# Interface replacements in a minibinder against a thioesterase family protein

The target was a thioesterase family protein.

Target sequence: MGRESDGRYVVEVGVRWSDLDLFGHVNNTRTLTLLEEARVDWMFVDAVDRGTEGLSRGVVVAGIRIDYRRPITFPGPVSVSMGVTALGAASFTVDYLVHQGAELVVTGSSSLVPIDPQTARPRRLDATERAYLGRFIPAEPVGAVGVRSAARGSATP

Starting binder sequence: SNNMAKAVMRFEKRKGKRKAILTVEMSDGSTIELTYMGELVDQFREPYERGDIEALKRQIEEIIKAVNGSDDEVEELEIIDEEDDDN

All structures and outcomes were computed predictions, and none was measured in an experiment.

## 1. S30F

Binder S30, on strand 3, rested against target A62. The predicted effect of S30F was a decrease in binding, so the starting design remained the incumbent, the best design so far.

The phenylalanine spread across target V61, A62 and G63, and binder E39 gained a hydrogen bond to target H25. However, binder T31 lost its backbone hydrogen bond with target A62, and binder E33 its packing against target R65. The bulky ring probably disturbed the pairing between the binder and target strands.

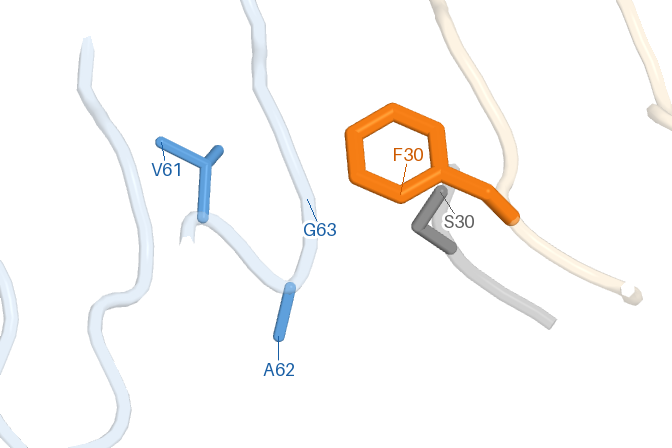
S30F, with the old side chain in gray, the new one in orange and target V61, A62 and G63 in blue. Throughout, dashed lines are the polar contacts of just the one model drawn; a bond that most other predictions lack is treated as absent in the text.

## 2. L40D/A66S

Binder L40, on helix 1, lay against target Y68, R70 and P71, while A66, on helix 2, met target T29 and L32. The L40D/A66S variant was predicted to bind far more weakly than the incumbent and was dropped.

It could not be placed reliably on the target. Burying a charged aspartate where leucine had packed was a plausible cause, although that replacement was not tested alone.

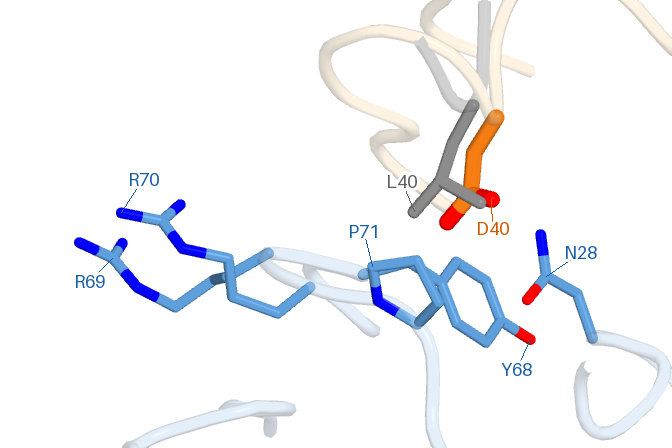
L40D beside target N28, Y68, R69, R70 and P71.

## 3. Y36M/E62K

Binder Y36, on strand 3, contacted target N28 and Y68, and E62, on helix 2, only grazed target T29. In terms of predicted binding, Y36M/E62K was a large step backward from the incumbent.

The modelled complex was too uncertain to assign contacts. Flexible methionine may have been a poor substitute for a flat ring, but the charge reversal could also have contributed.

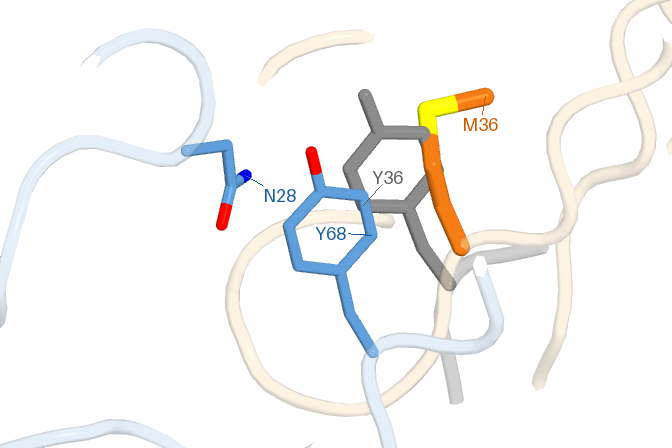
Y36M laid onto the earlier design's pose, with target N28 and Y68.

## 4. E39V/E62F

Binder E39, on helix 1, leaned on target P71, and E62 lay just within reach of target T29. For E39V/E62F, the computed change in binding was a decrease, and neither replacement was kept.

The valine made no consistent target contact, and the phenylalanine still only brushed T29. Two charged side chains had apparently become hydrophobic without gaining any packing in return.

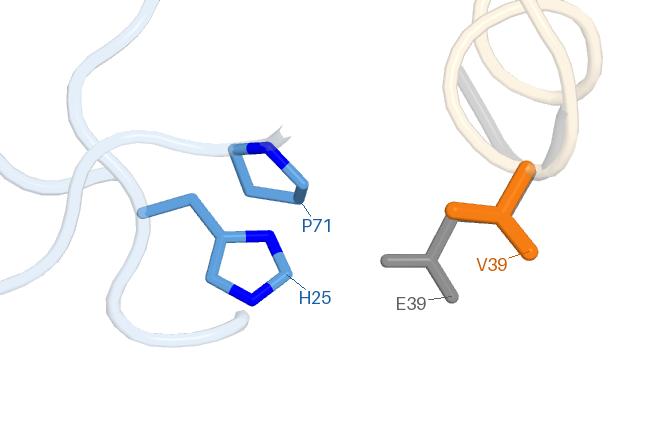
E39V near target H25 and P71.

## 5. M37Y/E46I

Binder M37, on strand 3, lay against target D67 and R69 and shared a backbone hydrogen bond with target Y68. Binder E46, on helix 1, had no lasting target contact. The M37Y/E46I variant was predicted to bind far more strongly than the incumbent and took its place.

The tyrosine kept the same partners, and the isoleucine made no stable contact, so the contacts did not explain the gain. A rigid ring may have covered D67 and R69 better, but neither replacement could be credited separately.

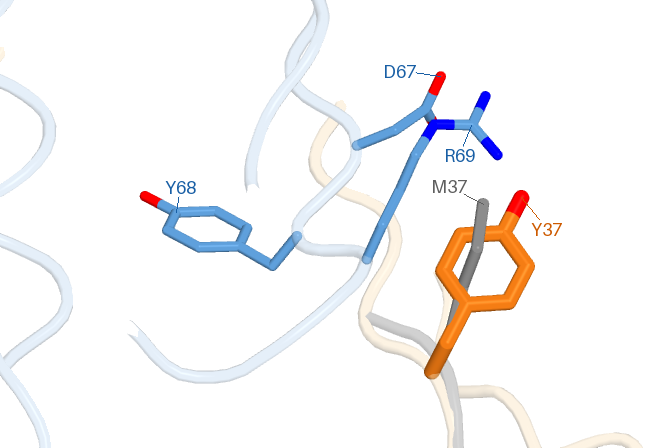
M37Y with target D67, Y68 and R69.

## 6. E62H/I63N

On helix 2 of the new incumbent, E62 lightly touched target T29, and I63 skimmed target T29 and L32. For modelled binding, E62H/I63N was a large setback, and the incumbent stood.

The histidine remained marginal at T29, and the asparagine grazed target N28 and L32. Binder T31 lost its backbone bond with target A62, and binder L40 its contact with target R70. These distant losses suggested that the hydrophobic isoleucine had helped seat the binder, though the histidine's role was unresolved.

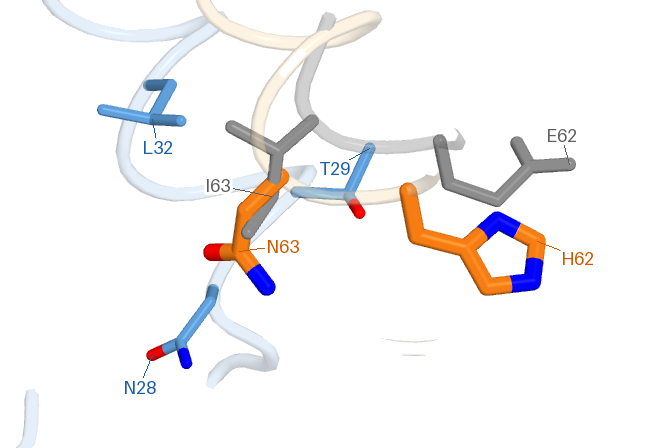
E62H/I63N with target N28, T29 and L32.

## 7. Q43A/F44Y

On binder helix 1, Q43 formed a hydrogen bond to target N28, which F44 only just reached. The predicted effect of Q43A/F44Y was an increase in binding, and this variant became the incumbent.

Both new residues touched N28 only lightly, and binder A66 lost its packing against target T29. The glutamine's hydrogen bond thus appeared dispensable, but the contacts offered no clear reason for the improvement.

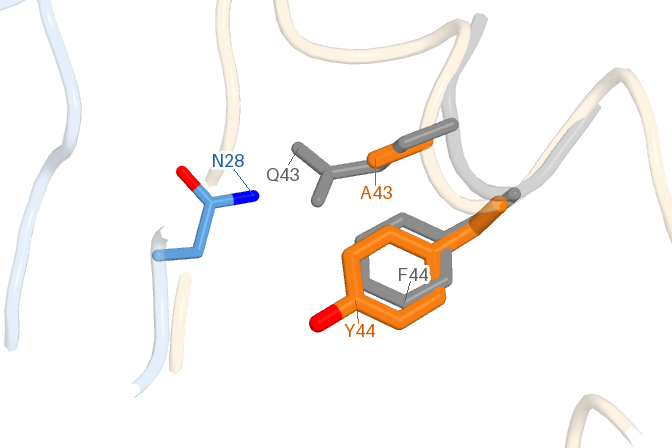
Q43A/F44Y beside target N28.

## 8. I32K/Y44F

Binder I32, on strand 3, sat against target I64, and binder Y44 grazed target N28. Binding of the I32K/Y44F variant was predicted to be far weaker than that of the incumbent, which was retained.

No dependable binding arrangement emerged. A charged lysine facing hydrophobic I64 seemed a likelier cause than removal of the tyrosine hydroxyl, although both changed together.

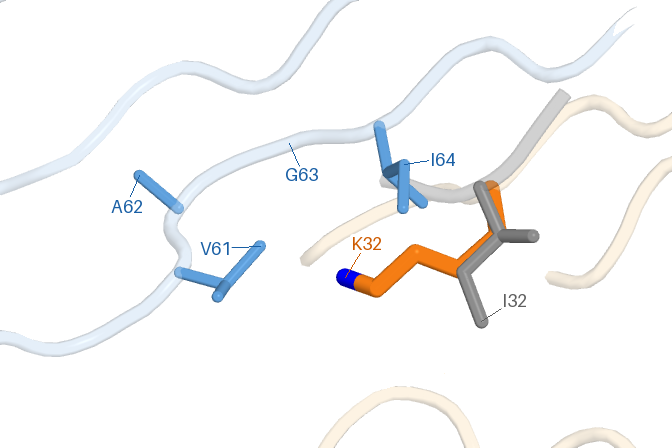
I32K with target V61, A62, G63 and I64.

## 9. E62Q/A66Q

Binder E62 made slight contact with target T29, and binder A66 rested on target L32. In predicted binding, E62Q/A66Q was neither a gain nor a loss, and it was not carried forward.

Binder Q62 stayed peripheral, whereas Q66 reached target T29, L32 and T33 and formed hydrogen bonds to target T33 and E36. These bonds may only have repaid the cost of ordering a long side chain and stripping away its water.

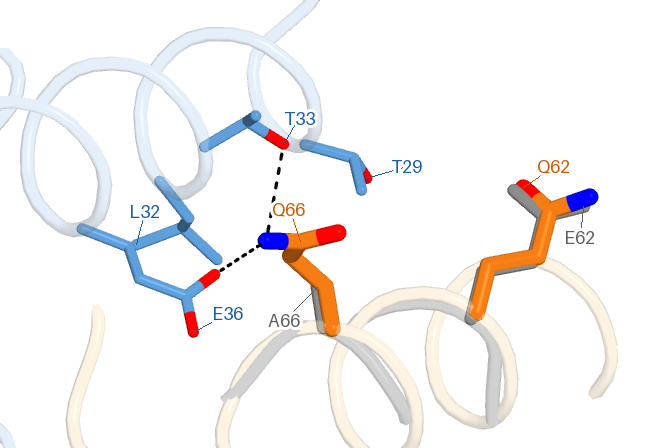
E62Q/A66Q with target T29, L32, T33 and E36.

## 10. Y36F

The ring of binder Y36 lay against target N28 and Y68. The computed change in binding for Y36F was an increase, making this variant the incumbent.

Phenylalanine kept both partners, while binder E39 gained packing against target H25 and binder I63 against target T29. The hydroxyl had formed no hydrogen bond to the target, and its removal probably let the surrounding surfaces settle closer.

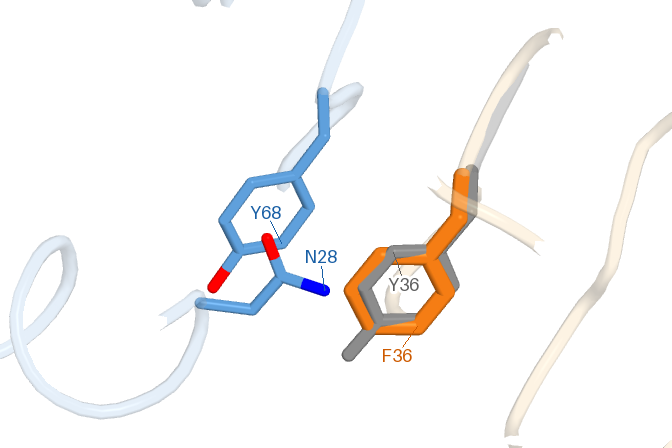
Y36F with target N28 and Y68.

## 11. A20L/F36Y

Binder A20, on strand 2, had no persistent target contact, and binder F36 met target N28 and Y68. The A20L/F36Y variant was predicted to bind more weakly than the incumbent and was set aside.

The leucine found no steady partner on the target, and the tyrosine kept the ring's contacts. However, packing was lost between binder L34 and target L32, and between binder I63 and target T29. This fitted a penalty for the restored hydroxyl, without excluding an effect of A20L.

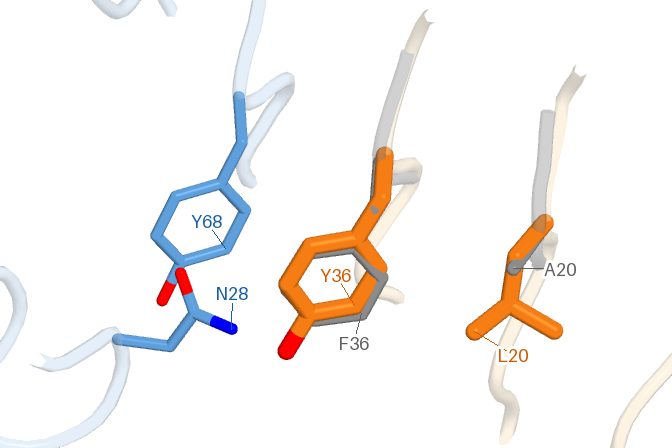
A20L/F36Y with target N28 and Y68.

## 12. I32V

Binder I32 made a hydrophobic contact with target I64. In terms of modelled binding, I32V was about level with the incumbent, so isoleucine stayed.

Valine still reached I64. A slightly smaller side chain appeared sufficient, probably because it remained nonpolar and β-branched, a shape well suited to strands.

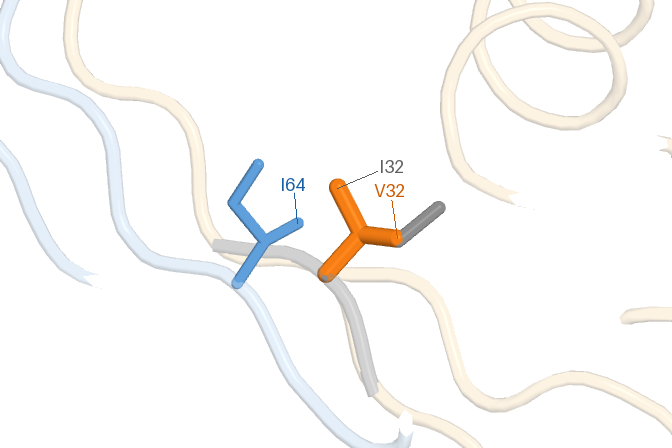
I32V beside target I64.

## 13. E39N/A66S

Binder E39 contacted target H25 and P71, and binder A66 contacted target L32. Predicted binding showed essentially no change with E39N/A66S, and the incumbent was kept.

The asparagine had no consistent contact, and the serine skimmed target T29, L32, T33 and E36. Binder I63 lost its packing against target T29 and L32, as did binder V67 against target I64. Meanwhile, binder N68 settled against target V60 and V61 and hydrogen-bonded to the V61 backbone, possibly offsetting those losses. The tolerance of serine here pointed to L40D as the likelier problem in variant 2.

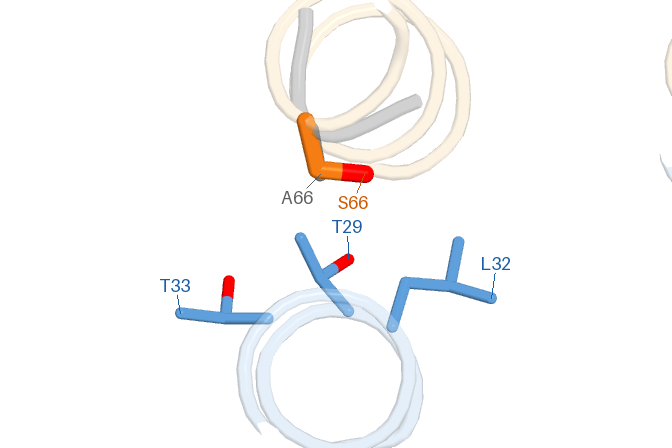
A66S with target T29, L32 and T33.

## 14. T35V/Y44F

Binder T35, on strand 3, shared backbone hydrogen bonds with target I66 and Y68, and in this incumbent Y44 hydrogen-bonded to target N28. The predicted binding of T35V/Y44F was on par with that of the incumbent, and it was not adopted.

Valine preserved the backbone bonds and lay against target D67, which also gained a hydrogen bond from binder Y37. Phenylalanine only grazed N28, and binder I63 lost its packing against target T29. Gains and losses may have cancelled, and the result supported I32K as the main liability in variant 8.

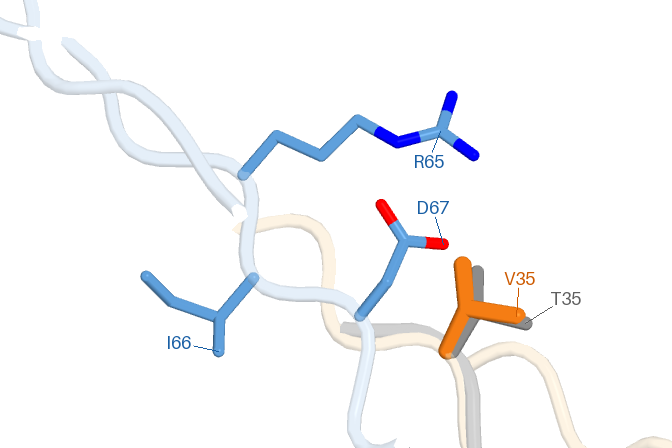
T35V with target R65, I66 and D67.

## 15. E39Q

Binder E39 rested against the target loop residues H25 and P71. For predicted binding, E39Q was neither an advance nor a setback, and glutamate was retained.

Glutamine kept both contacts, suggesting that the side chain's reach mattered more to this packing than its charge.

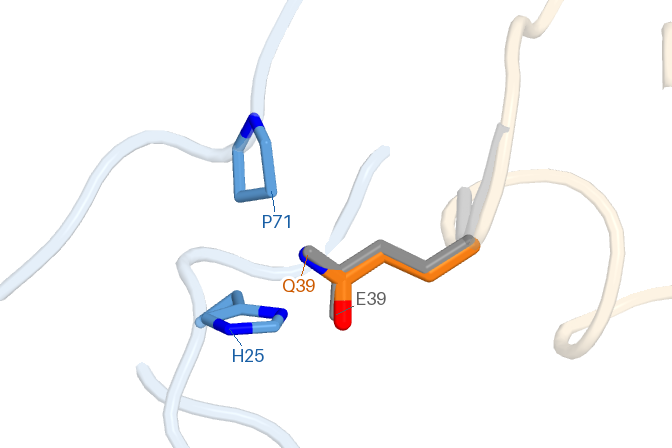
E39Q with target H25 and P71.

## The final design and the target's preferences

The best design overall was variant 10, which carried Y36F/M37Y/Q43A/F44Y/E46I. It was predicted to bind far better than the starting design, with a confidently modelled interface in which binder D42 and I46 also reached target F23.

Final binder sequence: SNNMAKAVMRFEKRKGKRKAILTVEMSDGSTIELTFYGELVDAYRIPYERGDIEALKRQIEEIIKAVNGSDDEVEELEIIDEEDDDN

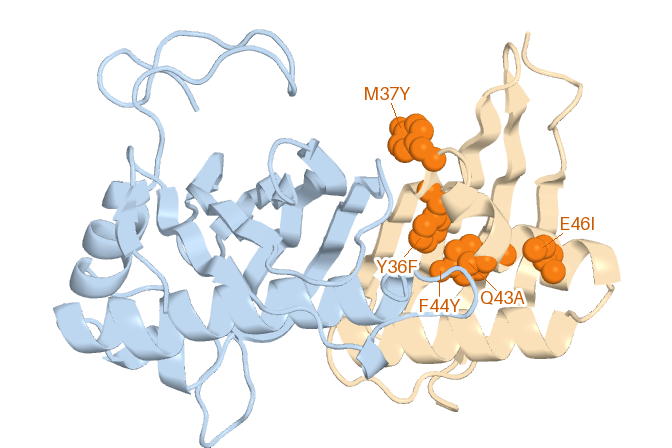
The final complex, with the target in pale blue, the binder in pale orange and side chains that differ from the start as orange spheres.

The predictions favored a binder whose strand 3 paired, through the backbones of positions 31, 33, 35 and 37, with target A62, I64, I66 and Y68. Along that binder strand they favored a small residue at 30, isoleucine or valine at 32, and phenylalanine over tyrosine at 36. Tyrosine at 37 and isoleucine at 46 were favored as a pair, as were alanine at 43 and tyrosine at 44. Hydrophobic side chains at binder 40 and 63 appeared to seat the helices against target Y68, R70 and P71 and against target T29 and L32, respectively.

Binder positions 39 and 66 tolerated several polar side chains, but added hydrogen bonds did not by themselves improve predicted binding. The predictions disfavored a bulky ring at 30, and also variants that included a charge at 32 or 40, methionine at 36, asparagine at 63, or hydrophobic residues at both 39 and 62.